Recognition of fish leukocyte cell-derived chemotaxin 2 by a helical minibinder

The target was leukocyte cell-derived chemotaxin 2 from teleost fish. Its site had two parts: a largely hydrophobic helix at the start of the chain, and a patch of strands and loops further along. The binder was a 93-residue miniprotein with two helices. All structures and binding outcomes described here were computed, and none was measured.

Target sequence: MKTAILLLTVVLMECEMAKFGQLCSGNSSNRRRTGDNWGQGQYGASRTDHVHKGIDIVCNDGATVYAPFDVKLNGKVTVYTNPKKAAINDGINLSGEGLCFKLFYVKPDSYSGVVKKGQRIGTLLPMQSVYPGITSHVHVQMCDKSDPTKYF

Starting binder sequence: QLITIITDIIDIIIAIILTLIVRRLRKLIAERKADRAQRRSNAEDNLKKSGDKGKGKELLKQVNKQNKKEEEEDEQLNKIIKIMKIIIIKLLQ

Predicted complex (target, then binder):
Amino acid sequence: MKTAILLLTVVLMECEMAKFGQLCSGNSSNRRRTGDNWGQGQYGASRTDHVHKGIDIVCNDGATVYAPFDVKLNGKVTVYTNPKKAAINDGINLSGEGLCFKLFYVKPDSYSGVVKKGQRIGTLLPMQSVYPGITSHVHVQMCDKSDPTKYF
Amino acid sequence: QLITIITDIIDIIIAIILTLIVRRLRKLIAERKADRAQRRSNAEDNLKKSGDKGKGKELLKQVNKQNKKEEEEDEQLNKIIKIMKIIIIKLLQ
């Protein structure tokens, strides 16, 4: 009896990392943007003058974006200062499961309140209108800019 | 017999209670980390919007100082958690 309970308690003490549920309609596995003429989707991927500070989850223009777990909505994210990128210049700050993170390129229905896992946060903005030929995606970024990959 | 069974049951109950406490403490530490990241993110956004960059930079510095203090507290809590895990294992051997 004690040996079986020991194994159970070791498992219970080890496995508590949050995991992102489905973020985007039509992408139940949270497939990652692999690459296109605009760049690759993994954390740390090269950009022209910086490195990628989040991960990109494939998400079609206009698709519904869902809460990956229960979240609190913590206000608007402004991604760009360039007015030419205004069509996709929106996002949402979130917290939940002990994480603080941001979703870029999302027009949320509301910038405050609580959203349950699997329920709608908003809509993906028209990435194709700003970056022709890009793999449309939601960008997931931790508030501290650490690598979010382990949560997927 | 009977005495061994009773002590085993007591050890199991204590180990379960300690396991639940460990899980609660780890969740608390994770939530405190998310709160620190939120405060820093808010202070950074305030600095971008601030007409008075001196005050915005001072606020960010104060947030970073408080966050460092909390990180040190959480580091000590993680040491306590490590000790509790050892106790749980010994109770169930």

In the starting model, the binder's first helix spanned both parts of the site. Its Asp8 and Asp11 formed salt bridges with target Lys2, while its Ala34, Ala37, Gln38 and Ser41 met the patch around target Cys100. The second helix laid Lys85, Ile88, Ile89 and Leu92 against the target helix. Each design was made from, and compared with, the best so far, called the current lead.

The first design combined R23N, R26Q, A30T and L91Y, and ranked worse than the starting binder. Binder Arg23 and Arg26 had hydrogen-bonded to the backbone of target Leu12 and Met13, respectively. The backbone of binder Leu91 had bonded to target Lys2, and Ala30 had grazed target Gly98. Shortening the arginines may have put the target backbone out of reach, but the new complex could not be modelled reliably, and no single substitution could be blamed.

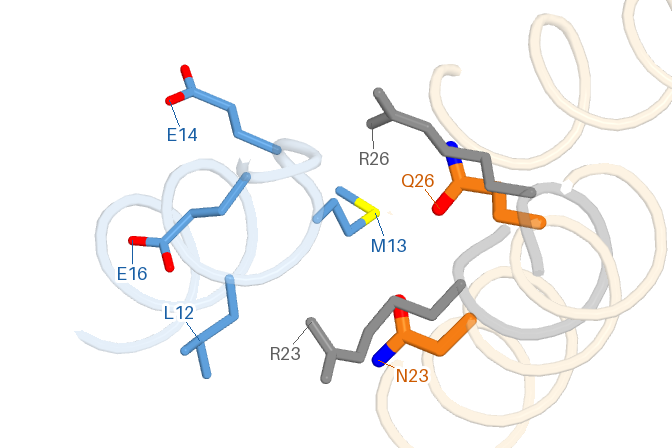
R23N and R26Q beside target Leu12, Met13, Glu14 and Glu16, with old side chains in gray, new ones in orange and target residues in blue. Each close-up shows one of several predicted models, with close polar atoms joined by dashes; the text goes by what most predictions agree on, which may be fewer bonds.

With D8S, R26L, A30E and I89L, the modelled interface deteriorated. Serine lacked the charge that had paired binder Asp8 with target Lys2, and a leucine side chain could not replace the hydrogen bond from Arg26. The other substitutions put an acid where the binder had skimmed target Gly98 and reshaped the side chain that had rested on target Leu6. Any of these could have mattered, and no dependable placement of the binder emerged.

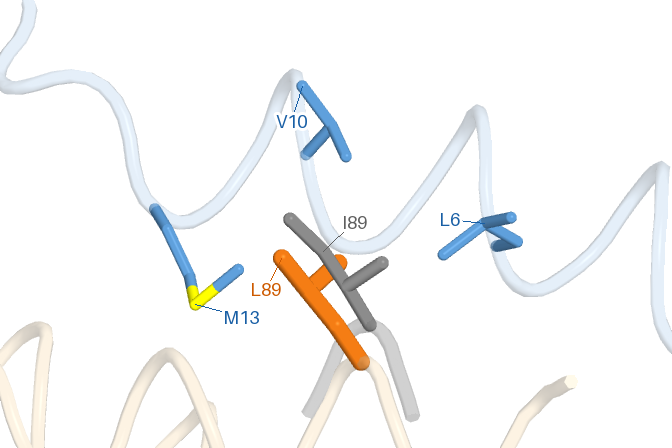
I89L with target Leu6, Val10 and Met13.

The single substitution A34R ranked far worse. The methyl group of binder Ala34 had nestled against target Gly98, Leu99 and Cys100. With arginine there, the binder's position became uncertain, probably because a long, charged side chain could not fit where the helix came so close to the target.

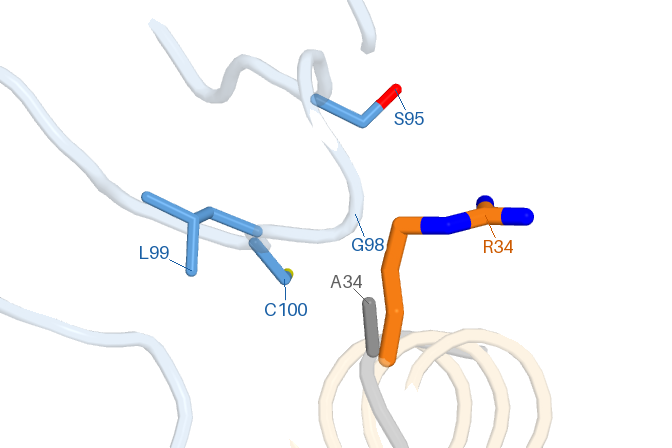
A34R with target Ser95, Gly98, Leu99 and Cys100.

I89F left the ranking about the same. Phenylalanine lay against target Leu6, as isoleucine had. Elsewhere, binder Ile88 gained contact with target Thr9, while binder Asp11 lost its packing against target Lys2. This hydrophobic stretch evidently had room for a ring without rewarding it.

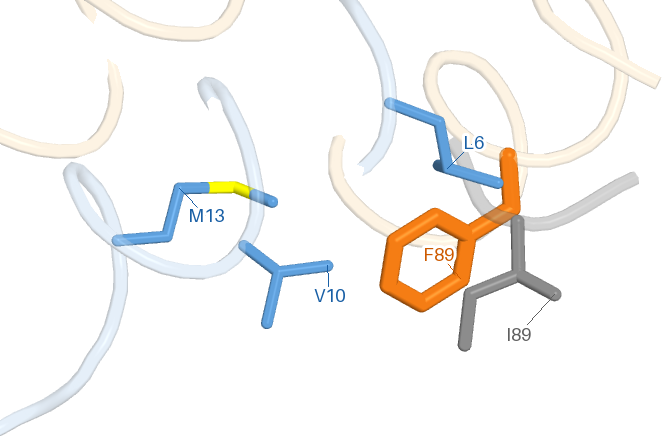
I89F with target Leu6, Val10 and Met13.

A design carrying K85Q ranked roughly level with the current lead. On the binder's second helix, glutamine leaned on target Met13 just as lysine had, suggesting that the contact relied on the side chain's methylene groups more than its charge. Farther away, binder Ala34 lost contact with target Cys100.

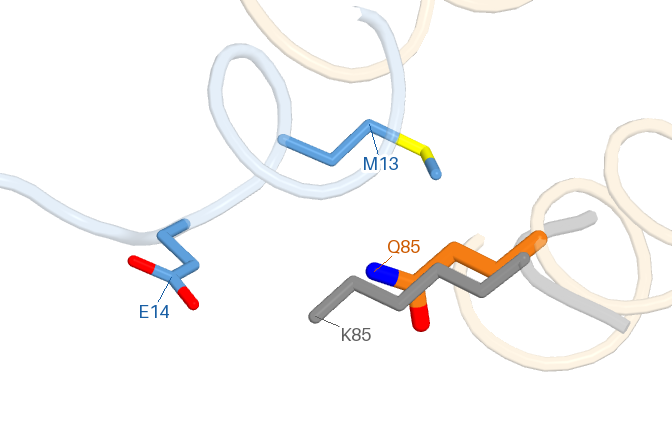
K85Q with target Met13 and Glu14.

E31P made no appreciable difference to the ranking. Binder Glu31 had only brushed target Gly98, and proline made no lasting contact, while binder Ala34 again slipped off target Cys100. Proline usually disturbs a helix, and the contacts did not explain why it was tolerated here.

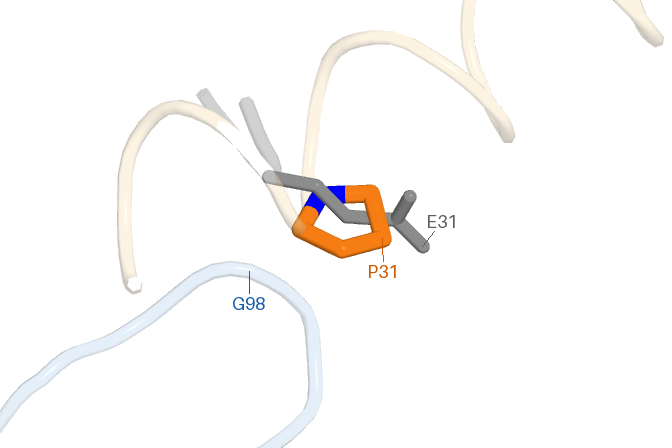
E31P with target Gly98.

When R23N was paired with L92H, the design ranked worse. Binder Arg23 had bonded to the backbone of target Leu12 and lain against Leu12 and Glu16, whereas asparagine scarcely reached target Met13. Binder Leu92 had covered target Ile5, Leu6 and Thr9, but the more polar histidine met Thr3 and Leu6 instead. Binder Ile12 also lost contact with target Lys2. The missing hydrogen bond and the poorer hydrophobic fit were both plausible causes and could not be separated.

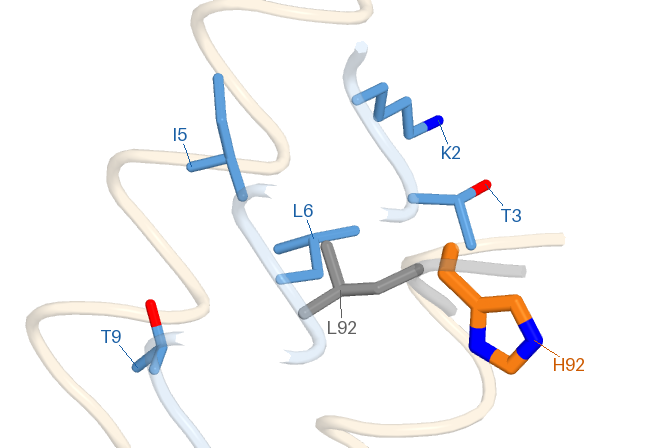
L92H with target Lys2, Thr3, Ile5, Leu6 and Thr9.

After I88F, the modelled interface was about as good as before. Binder Ile88 had rested on target Met13, and the ring extended across Leu6, Thr9 and Val10 as well. Binder Thr19 also gained contact with Met13. However, binder Lys85 left that methionine, Leu92 left target Ile5, and Leu91 lost its backbone hydrogen bond to target Lys2. The larger side chain seemed to gain ground at its neighbours' expense.

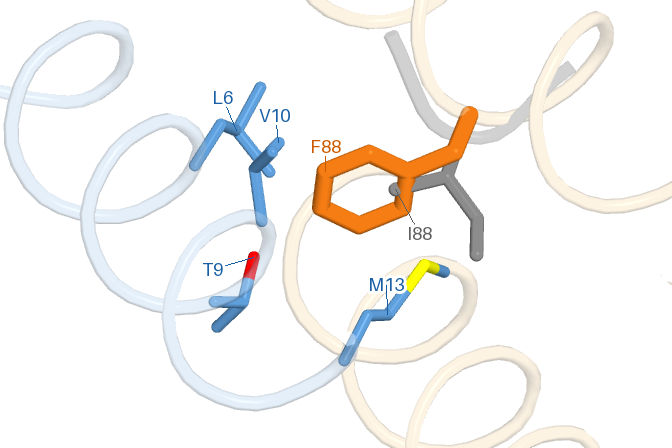
I88F with target Leu6, Thr9, Val10 and Met13.

The combination of V22I, S50D, K85I and L91I ranked about the same as the current lead. The binder's new isoleucines at 22 and 85 stayed against target Met13, joined by Thr19, and loop position 50 remained without a stable contact. Ile91 kept the hydrogen bond to target Lys2, understandably for a bond made through the binder's backbone.

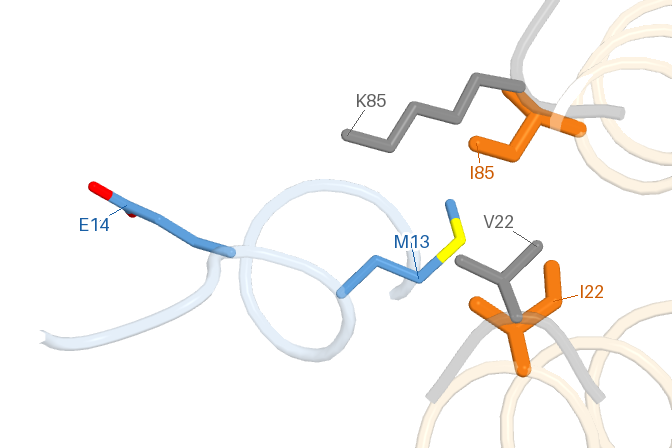
K85I and V22I with target Met13 and Glu14.

I88L produced no clear change in rank. Leucine preserved the contact with target Met13, which binder Thr19 also reached. Against this, binder Ile12 and Leu91 lost their interactions with target Lys2, and Ala34 parted from target Cys100. Isoleucine, leucine and phenylalanine thus served about equally at position 88, and the starting binder remained the current lead.

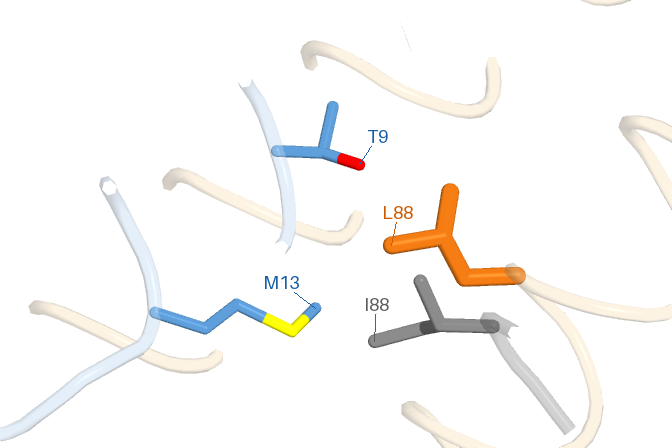
I88L with target Thr9 and Met13.

With Q38N, the modelled interface improved, and this design became the current lead. Binder Gln38 had sat against Asn74 and Cys100 on the target's strands, hydrogen-bonding to Asn74. Asparagine, one methylene shorter, still touched both but lacked the hydrogen bond. A smaller amide may have fitted the space more comfortably, although the contacts alone did not account for the gain.

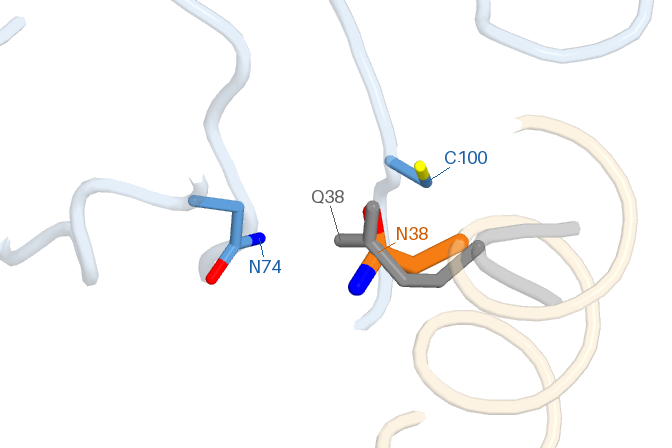
Q38N with target Asn74 and Cys100.

Adding D11Q, A34N, L91W and L92Q gave a design that ranked far worse, with no trustworthy model of the complex. D11Q removed a charge that had paired with target Lys2, and L91W added bulk near the same lysine. L92Q put a polar amide where leucine had covered target Ile5, Leu6 and Thr9. A34N enlarged the residue facing target Gly98 and Leu99. Crowding there would agree with the result for A34R, but its share of the loss was unknown.

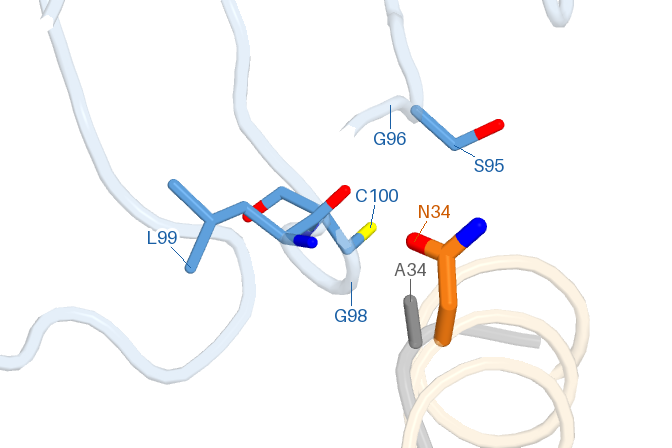
A34N with target Ser95, Gly96, Gly98, Leu99 and Cys100.

K48R and K49L together ranked better and were carried forward with Q38N. Neither lysine, far along the binder's first helix, had engaged the target consistently. Arg48 now hydrogen-bonded to the backbone of target loop residues Thr78 and Val79, Leu49 settled against Thr78, and binder Ser41 gained contact with target Cys143. Arginine's branched array of donors suits exposed backbone carbonyls, and leucine can cover a threonine methyl group. The improvement probably came from this extension of the interface, though neither substitution was tested alone.

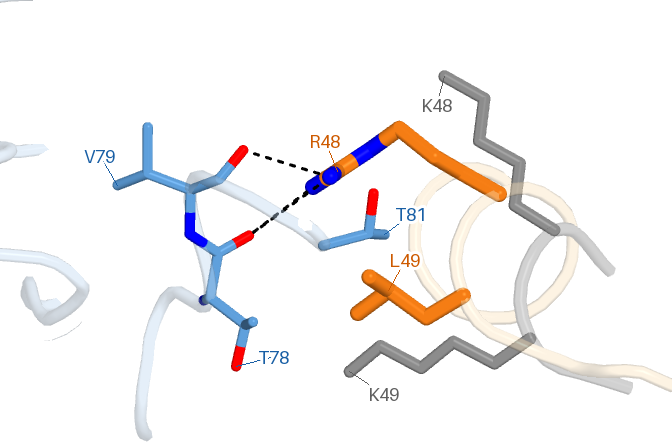
K48R and K49L with target Thr78, Val79 and Thr81.

R26Q on its own ranked about even with the current lead and was not kept. By this stage binder Arg26 made only glancing contact with target Met13 and Cys15. Glutamine restored a hydrogen bond to the Met13 backbone, perhaps with little net benefit because such a bond replaces others to water.

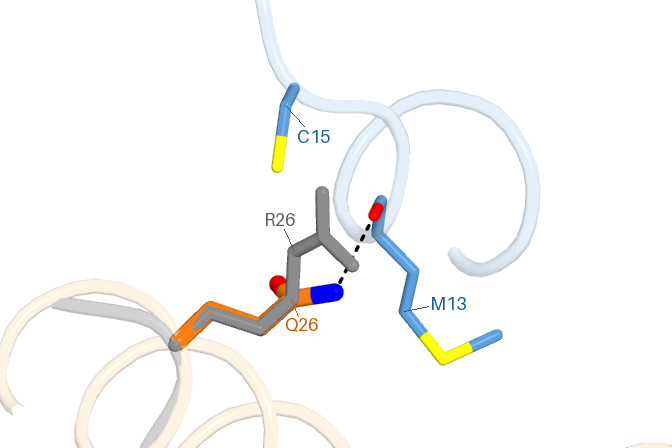
R26Q with target Met13 and Cys15.

When I16L, R26Q, N42K and I89F were made together, the modelled interface improved, giving a new current lead. Binder Leu16 reached target Ile5, where Ile16 had made no stable contact. Binder Asn42 had merely skirted target Asn93, but the longer Lys42 lay along target Asn74 and hydrogen-bonded to its backbone. Gln26 again bonded to the backbone of target Met13, and Phe89 stayed on target Leu6. Binder Thr19 and Ile88 gained contact with target Leu12 and Thr9, respectively. Since R26Q and I89F had each been neutral alone, I16L and N42K were the likelier contributors, though a joint effect remained possible.

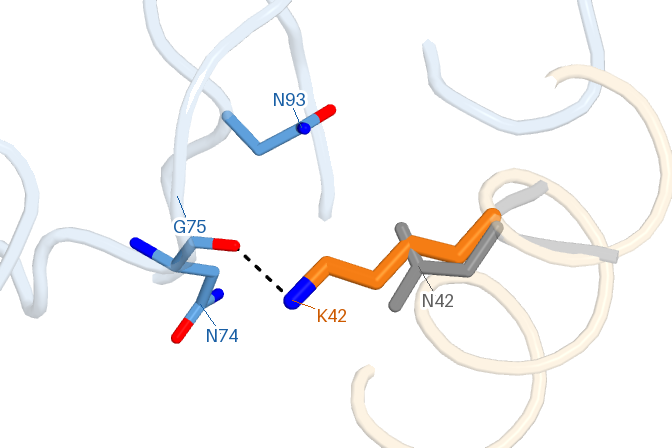
N42K with target Asn74, Gly75 and Asn93.

This design was the best overall, carrying I16L, R26Q, Q38N, N42K, K48R, K49L and I89F. It ranked far better than the starting binder, and its confidently predicted interface also included a salt bridge between binder Asp45 and target Lys102.

Final binder sequence: QLITIITDIIDIIIALILTLIVRRLQKLIAERKADRANRRSKAEDNLRLSGDKGKGKELLKQVNKQNKKEEEEDEQLNKIIKIMKIIIFKLLQ

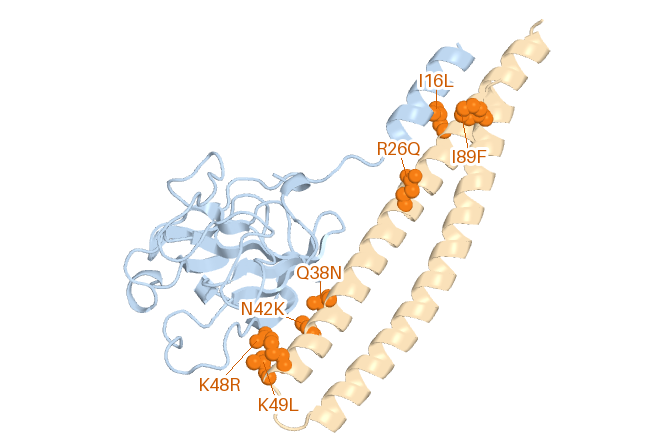
The whole final complex, with the target in pale blue, the binder in pale orange and the side chains that differ from the start as orange spheres.

Along the target helix, the predictions favored a binder with acids at 8 and 11 to meet target Lys2, and hydrophobic side chains at 12, 16, 22, 88, 89 and 92. Positions 88 and 89 accepted aliphatic or aromatic shapes. Arginine at 23 and arginine or glutamine at 26 supplied hydrogen bonds to the target backbone.

Across the strands and loops, the predictions favored a small alanine at binder position 34 and asparagine over glutamine at 38, with Ser41 and Asp45 facing target Lys102. Long hydrogen-bond donors at 42 and 48 reached the target backbone, and leucine at 49 covered target Thr78. The clearest thing to avoid was a large side chain at 34. Removing the acids at 8 or 11, shortening Arg23 and making position 92 polar also appeared unfavorable, although each was tried only alongside other substitutions.